# Designing a minibinder against a HIRAN domain-containing protein

Target, a HIRAN domain-containing protein: MGILSILFPNIFSSTKDNLDIKTEFKETIIFHDSFLLMGTNYHKKEAYRVADFLSGGEHYFGKDNKYLKSYILRTYKTVYKYNKLKTVDVILQREPLNKHDKNAIKVLVNNTFVGYIPAEIARKIAFMIQNKKYRYDAILTGRGGPYKTVDLDTEKIVEQDKELSYYLELTVWKIAQ

Starting minibinder, 79 residues: MYTEEDIKLILSFPGYPPYLRRLPPEAQAIIDSSEEVNRLYAAYQKAYQANDPESHEISEELEKKYKKELFKVLGLPED

In silico complex, binder last:
Amino acid sequence: MGILSILFPNIFSSTKDNLDIKTEFKETIIFHDSFLLMGTNYHKKEAYRVADFLSGGEHYFGKDNKYLKSYILRTYKTVYKYNKLKTVDVILQREPLNKHDKNAIKVLVNNTFVGYIPAEIARKIAFMIQNKKYRYDAILTGRGGPYKTVDLDTEKIVEQDKELSYYLELTVWKIAQ
Amino acid sequence: MYTEEDIKLILSFPGYPPYLRRLPPEAQAIIDSSEEVNRLYAAYQKAYQANDPESHEISEELEKKYKKELFKVLGLPED
């Protein structure tokens, strides 16, 4: 239940116990930004494991080269190995013992590291993460990775690689006192 | 209490139900009653779940249309 009206009021409240409940609770957006995650390139195994998880293990949409060649020649488009790289099931985890940045925030999908929040952003929001006064929602989107196209002269499938990157759109709410 | 700016921010990622649940009741009611928003969201979900590249591209276009329609029914500018 994300609707603020469910928090108040209760007409059956007792006098003493309900003084704290009568305090108005509301959520205020205090941060919103979209950004590229840092460090993903130094953790390629994890990045690809997450891509495989999000795509459901269906490389190239589960299609063989015969299908892909026909599609690419008809549409002049490329097909990535990993698709449907979008999730809201994102965990932010502080890393206070990080020797390079005490404000470091790890981003995890399916219990797997995919990158760090950029240091400038982490500096602003680290105190809000793993803090009961705040709540966050995140959307992670992946782009890139191995892809297939067709050489128009030979009409053969060509495999190429593009660096796999993850982007995060993050919103943080302050929960009412 | 949510401002117009708060609603625009929440709707910047309208593709998932959890974000829609954070809207004020009056905004949520407008969205829930919009036949076109509901049609576009259902079409988006169906195309997104399909396992082929054409459906994937369709899902991307439907998400754009869905977001545009959300802003329209709430009387918000797109930018």
């Amino acid at each position: 239940m994300g609707i603020l009206s469910i928090l108040f009021p209760n007409i059956f409240s007792s006098t003493k116990d309900n003084l704290d409940i009568k305090t108005e609770f509301k959520e205020t957006i205090i941060f919103h930004d979209s950004f590229l995650l840092m460090g993903t390139n130094y953790h390629k195994k994890e990045a690809y494991r997450v891509a495989d998880f999000l795509s459901g293990g269906e490389h190239y949409f589960g299609k063989d080269n015969k299908y892909l060649k026909s599609y690419i020649l008809r549409t002049y488009k490329t097909v990535y190995k990993y698709n449907k790289l979008k999730t809201v099931d994102v965990i932010l985890q502080r890393e206070p013992l990080n020797k390079h940045d005490k404000n470091a925030i790890k981003v995890l999908v399916n219990n797997t590291f995919v990158g760090y929040i950029p240091a400038e952003i982490a500096r602003k929001i680290a105190f809000m993460i793993q803090n009961k006064k705040y709540r966050y929602d995140a959307i992670l989107t992946g782009r890139g990775g191995p892809y297939k196209t067709v050489d128009l002269d030979t009409e053969k499938i060509v495999e190429q690689d593009k660096e796999l990157s993850y982007y995060l759109e993050l919103t943080v709410w302050k929960i009412a006192q | 209490m949510y401002t117009e700016e708060d609603i625009k921010l929440i709707l910047s990622f309208p593709g998932y139900p959890p974000y829609l649940r954070r809207l004020p009741p009056e905004a949520q009611a407008i969205i829930d009653s919009s036949e076109e928003v509901n049609r576009l969201y259902a079409a988006y979900q169906k195309a997104y779940q399909a396992n082929d590249p054409e459906s994937h591209e369709i899902s991307e276009e439907l998400e754009k249309k869905y977001k545009k329609e959300l802003f329209k029914v709430l009387g918000l500018p797109e930018d």

The starting binder spans two patches. Its first two helices and their connecting loop lie against target strands bearing I29, H32, D137, I139 and W173. Its fourth and fifth helices and the loop between them meet target F61, Y67 and Y71 and the basic R74, K77, K84 and K86.

All structures and outcomes here are computed predictions, not measurements. Each mutant is compared with the parent sequence, meaning the best design so far.

## 1. Mutant S12Q+F13Y

Tighter or looser binding after S12Q+F13Y?

Result: Tighter, by prediction. Binder position 12, in helix 1, stays at the fringe of the interface. In the adjoining loop, tyrosine 13 keeps phenylalanine's packing against target I139 and E169, and adds hydrogen bonds to target H32 and T171. The new hydroxyl is a plausible cause, but neither substitution is tested alone, and the binder also shifts to meet target I3 and L4. Both substitutions carry forward.

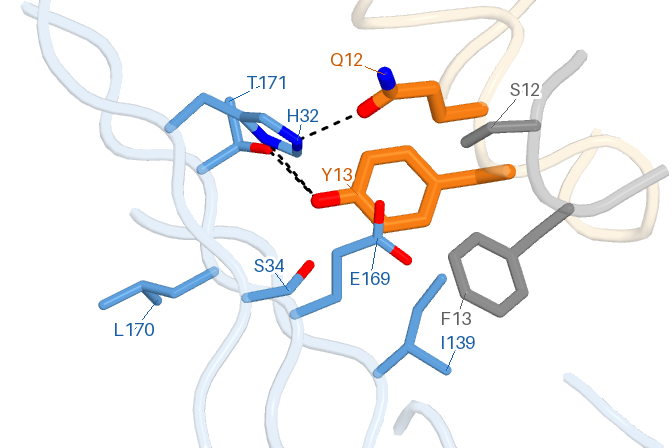
S12Q+F13Y near target H32, I139, E169 and T171, with old side chains gray, new ones orange and target residues blue. In every panel, a dashed line is a polar contact in that particular model; the description keeps to bonds found in a majority of the models.

## 2. Mutant D32A

What is the expected affinity change for the D32A mutant?

Result: None to speak of. Binder D32, in helix 3, hydrogen-bonds to the backbone of target I3 and L4. Alanine makes no lasting contact, and the binder repositions. Those bonds apparently bring little net benefit here. The parent sequence stands.

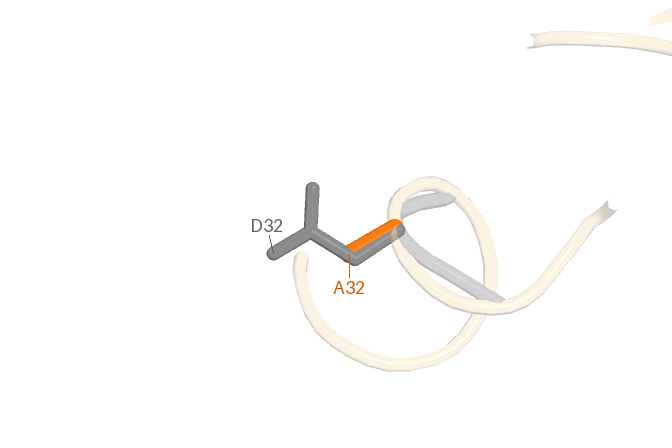
D32A, with the old binder overlaid on the new pose and no target residue near enough to draw.

## 3. Mutant D32S+E63D

Is D32S+E63D predicted to be a poorer binder than the parent sequence?

Result: No, an equivalent one. Serine 32 gives up aspartate's bonds to the target backbone and only grazes target G2 and F12. In helix 5, the shorter aspartate 63 loses glutamate's salt bridge to target K86. The binder shifts, and neither lost interaction seems essential. Neither substitution is kept.

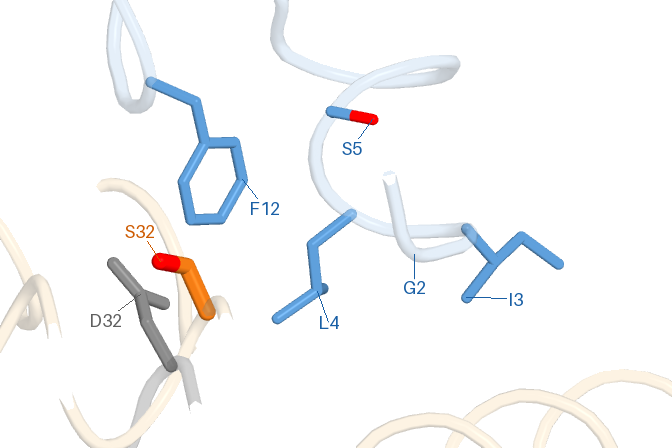
D32S near target G2, I3, L4 and F12.

## 4. Mutant D6E+Y19F

Does D6E+Y19F disrupt the binder's association with the target?

Result: No, predicted association is promoted. In helix 1, aspartate 6 simply rests against target I29; the longer glutamate also hydrogen-bonds to its backbone and reaches target W173. In helix 2, removing the hydroxyl at position 19 trades a bond to the backbone of target A138 for nonpolar contact with target V88, while the ring stays on target D137 and I139.

The binder also moves, bringing its Y2 to target E27. Either longer reach or a more hydrophobic ring could contribute. Both substitutions join the parent sequence.

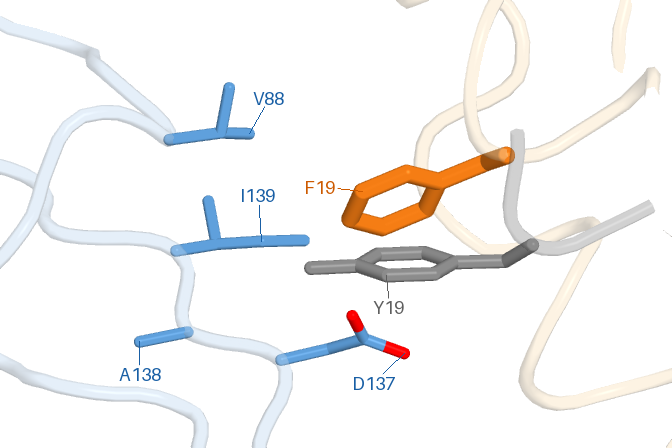
Y19F beside target V88, D137, A138 and I139.

## 5. Mutant L9H+E57K

Is binding tighter or looser after L9H+E57K?

Result: Looser, as modelled. Histidine 9, in helix 1, keeps leucine's contacts with target I29 and H32 and adds hydrogen bonds to target H32 and T171. In helix 5, lysine 57 replaces a salt bridge to target K77 with a like charge. The charge reversal, the cost of burying a polar histidine, or both may outweigh the new bonds. The pair is dropped.

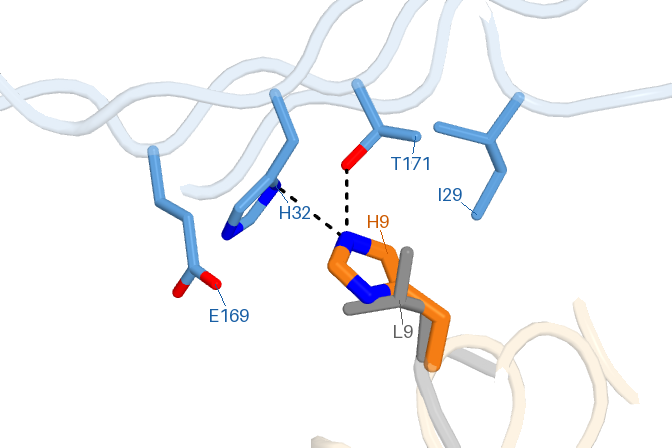
L9H near target I29, H32, E169 and T171, with the old binder overlaid on the new pose.

## 6. Mutant D52S

How is affinity expected to change with D52S?

Result: Hardly at all. Whether aspartate or serine, this binder loop residue only brushes target F61, K63 and Y67, so its charge probably matters little. A new hydrogen bond between binder E54 and target Y67 brings no evident gain. The parent sequence keeps D52.

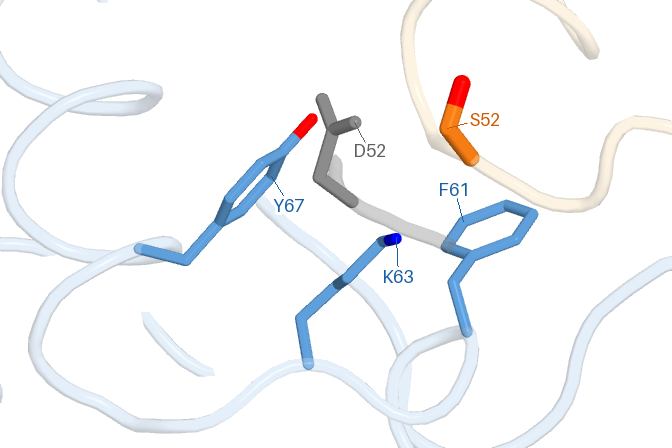
D52S near target F61, K63 and Y67.

## 7. Mutant L9V

Is the L9V mutant a poorer binder than the parent sequence?

Result: No, it is predicted to be a better one. Valine preserves leucine's packing against target I29 and H32 and adds target T171. Its compact, branched side chain may seat helix 1 more snugly on the strands, without burying a polar group. L9V carries forward.

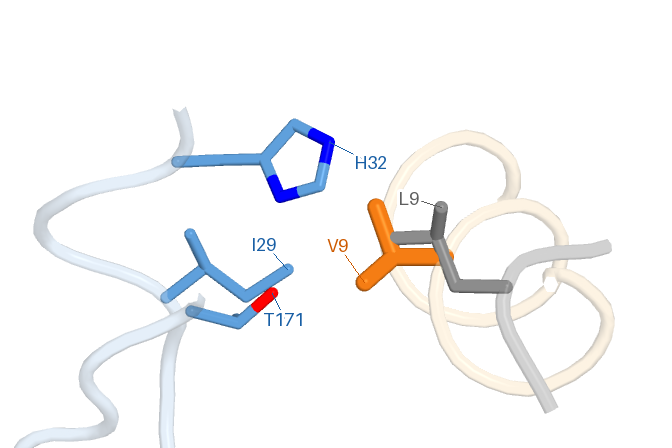
L9V against target I29, H32 and T171.

## 8. Mutant F19M

Does F19M disrupt association with the target?

Result: No, modelled association is essentially unaffected. Methionine keeps the ring's contact with target D137 but loses target V88 as the binder shifts. A flexible nonpolar chain seems an adequate stand-in, though it offers no advantage. Binder F19 stays.

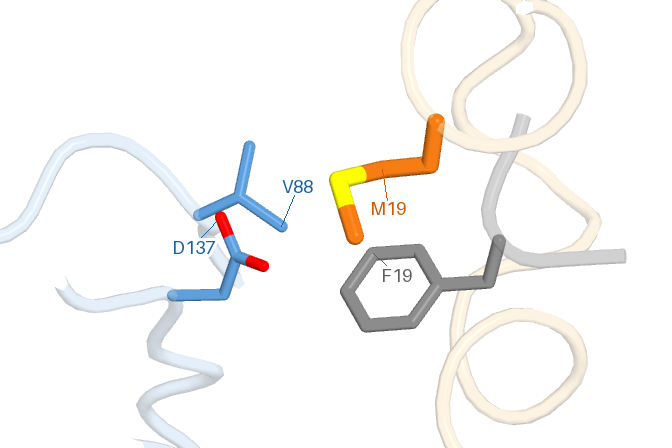
F19M near target V88 and D137.

## 9. Mutant N38A

Tighter or looser predicted binding after N38A?

Result: Neither, really. Binder N38, in helix 4, hydrogen-bonds to the backbone of target I3. Alanine loses that contact and the binder resettles. The bond may be worth little more than the bonds to water it replaces. The parent sequence is unchanged.

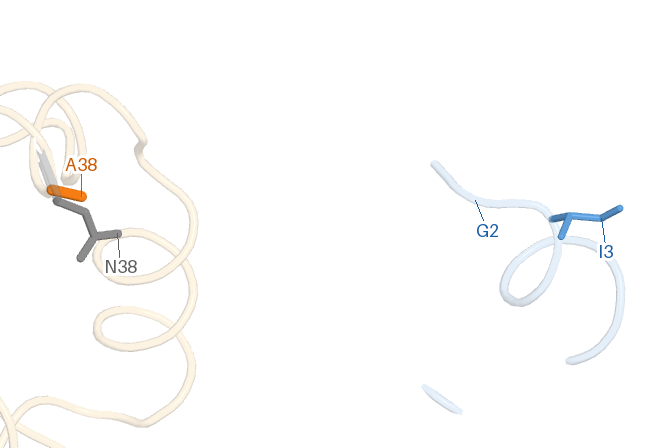
N38A near target G2 and I3.

## 10. Mutant I10A+P53T

What is the expected affinity change for I10A+P53T?

Result: A large decrease. In helix 1, alanine 10 cannot reach target W173 as isoleucine does. At the start of helix 5, proline 53 nestles among target F61, Y67, Y71 and V79, of which threonine keeps only F61 and Y71. The binder shifts, and its Y2 and N51 lose hydrogen bonds. Thinner hydrophobic packing in both patches is the likely cause, although each substitution's share is unknown. Both are dropped.

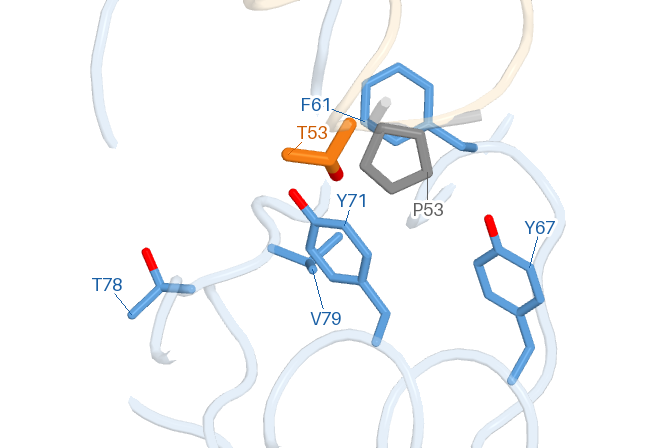
P53T near target F61, Y67, Y71 and V79.

## 11. Mutant Q28P+I31W

Is Q28P+I31W a poorer binder than the parent sequence?

Result: Yes, a much poorer one by prediction. Both positions lie in helix 3. Proline 28 largely loses glutamine's contact with target L4, while tryptophan 31 gains a contact there that isoleucine lacks. Binder F19 and E54 slip off target V88 and Y71, respectively. Proline may distort the helix, or the bulky tryptophan may push the binder out of place. Neither is kept.

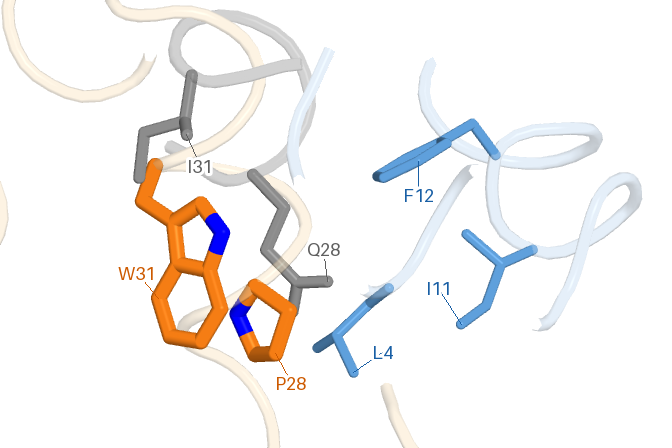
Q28P+I31W near target L4, I11 and F12.

## 12. Mutant F19M+E54Q

Does F19M+E54Q disrupt the binder's association with the target?

Result: No, computed association is about the same. Methionine 19 again loses target V88. In helix 5, neutral glutamine 54 gives up glutamate's salt bridge to target R74 and most of its contact with target Y71. Since F19M alone also changes little, this bridge appears dispensable. The parent sequence stands.

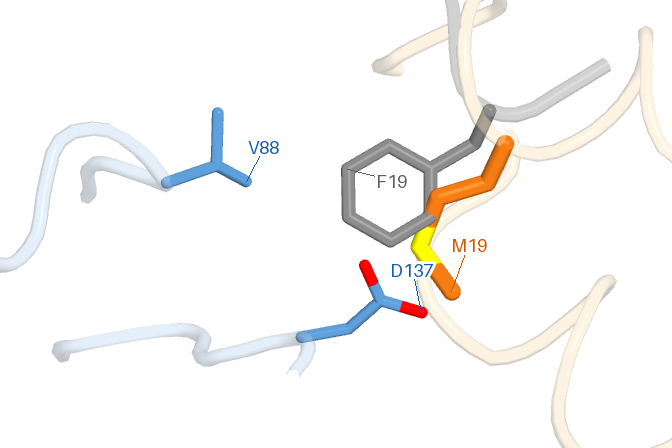
F19M beside target V88 and D137.

## 13. Mutant Q12E+N51Q

Is modelled binding tighter or looser after Q12E+N51Q?

Result: Neither, really. Glutamate 12 still lies against target E169, now pairing like charges. In the loop before helix 5, glutamine 51 loses asparagine's hydrogen bonds to target E58 and F61, retaining its own backbone's bond to target K63. Both changes look unfavorable, so the contacts do not explain the tolerance. Neither carries forward.

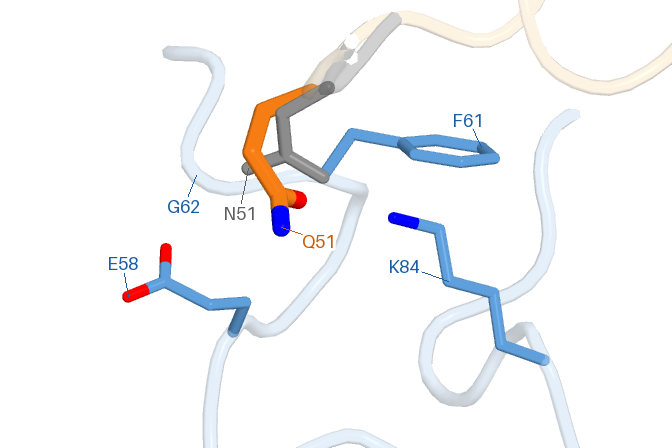
N51Q near target E58, F61, G62 and K84.

## 14. Mutant E57D

What affinity change is expected for E57D?

Result: None to speak of. Aspartate keeps glutamate's salt bridge to target K77 but no longer packs against it, and binder E54 leaves target Y71. This suggests that side-chain length matters little at binder position 57 while the charge is preserved. The parent sequence retains E57.

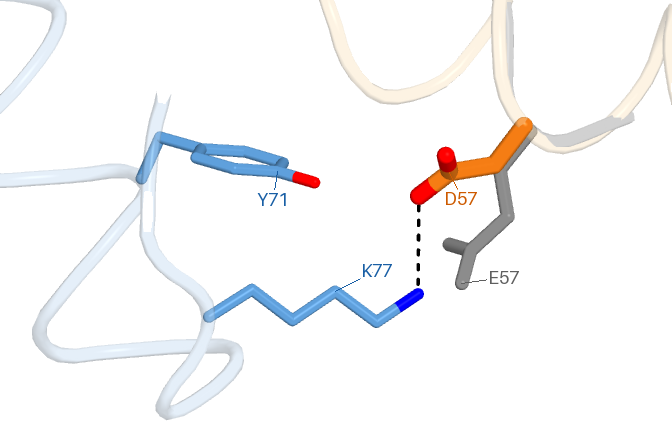
E57D near target Y71 and K77.

## 15. Mutant Y13Q+E57A

Does Y13Q+E57A bind more poorly than the parent sequence?

Result: Yes, predicted binding is far poorer. In the current parent sequence, binder Y13 lies against target K86, V88 and I139, of which glutamine keeps only I139. Alanine 57 removes the salt bridge to target K77. Binder P14 picks up some of the lost packing, but binder Y2 and E6 lose target E27 and W173, respectively. Losing the ring, the charge or both could be responsible. The pair is discarded.

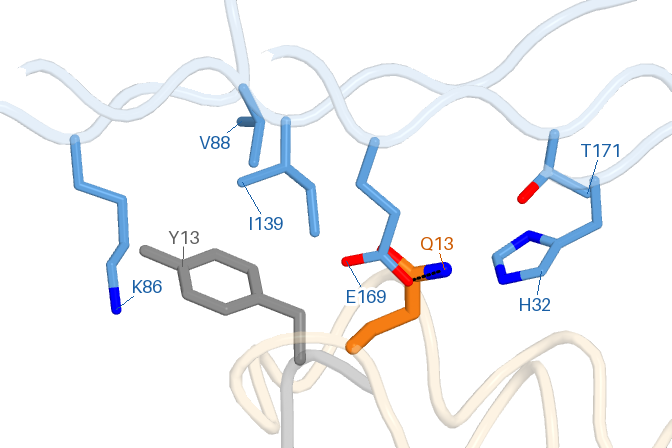
Y13Q near target H32, K86, V88, I139 and E169.

## 16. Mutant D32A

Does D32A, made in the current parent sequence, disrupt association?

Result: No, association is predicted to be promoted. Aspartate touches target G2 and F12 and hydrogen-bonds to the backbone of target L4; alanine instead rests on target I11. Binder L20 and Q28 now meet target F8, and binder R21 bonds to the backbone of target L7. Removing a charge plausibly lets this greasy N-terminal stretch settle against helices 2 and 3.

In mutant 2, the same alanine finds no partner and brings no gain. The parent sequence has since acquired D6E+L9V+Y19F, so the effect appears to depend on that background. D32A is now kept.

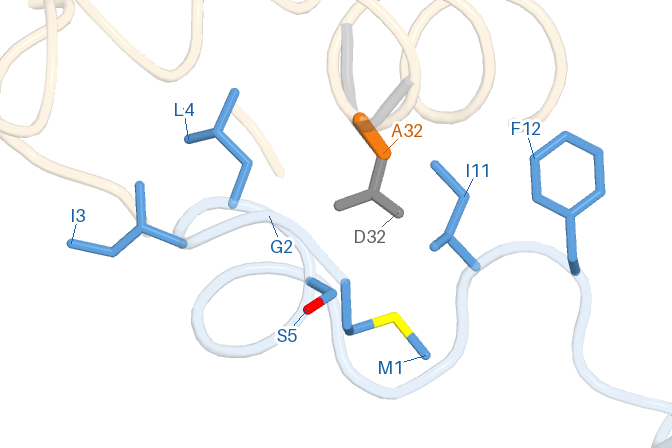
D32A near target G2, L4, I11 and F12.

## 17. Mutant R21K+Q28K

Tighter or looser binding after R21K+Q28K?

Result: Looser, by prediction. In helix 2, lysine 21 meets target N10 but loses arginine's hydrogen bond to target L7 and its packing against target F8. Lysine 28 loses glutamine's contacts with target F8 and I11. A reduced grip on this hydrophobic stretch probably explains the decline, though neither substitution is isolated. Both are dropped.

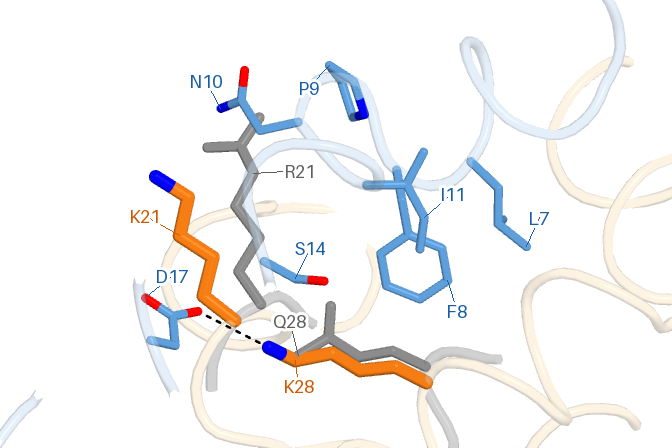
R21K+Q28K near target L7, F8, N10 and I11.

## The overall best design

Mutant 16, carrying D6E+L9V+S12Q+F13Y+Y19F+D32A, is the best design. It is predicted to bind far better than the starting sequence, and its interface is modelled with confidence.

Final sequence: MYTEEEIKVILQYPGYPPFLRRLPPEAQAIIASSEEVNRLYAAYQKAYQANDPESHEISEELEKKYKKELFKVLGLPED

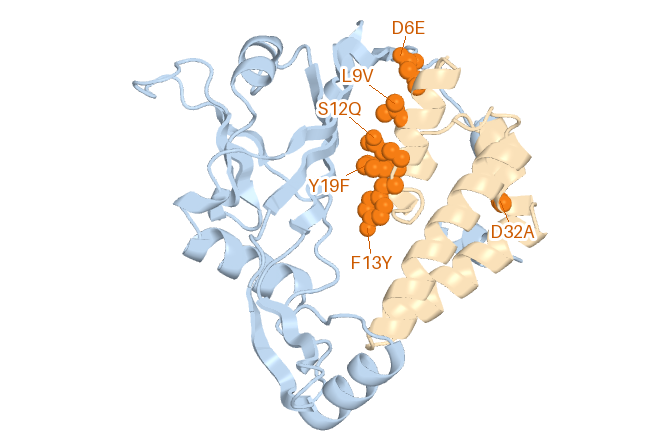
The final complex, with the target pale blue, the binder pale orange and side chains that differ from the start as orange spheres.

## What this target wants from a binder

On the target's strands and nearby V88, the predictions favor close, largely nonpolar packing. Valine suits binder position 9, facing target I29, H32 and T171, and position 19 accepts phenylalanine or methionine. Paired substitutions also support glutamate at binder position 6, isoleucine at 10 and tyrosine at 13.

At the target's aromatic patch of F61, Y67 and Y71, they favor keeping binder P53, with an acid of either length at position 57 opposite target K77. The evidence against losing either comes only from double mutants.

Along the target's hydrophobic N-terminus, they favor binder R21 and Q28, plus a small nonpolar alanine at position 32 in the final background.

The predictions argue against trimming the hydrophobic anchors, removing or reversing the charge at binder position 57, and putting proline together with tryptophan into helix 3. Polar contacts at binder positions 38, 51, 54 and 63 appear more negotiable, and extra hydrogen bonds do not guarantee tighter predicted binding.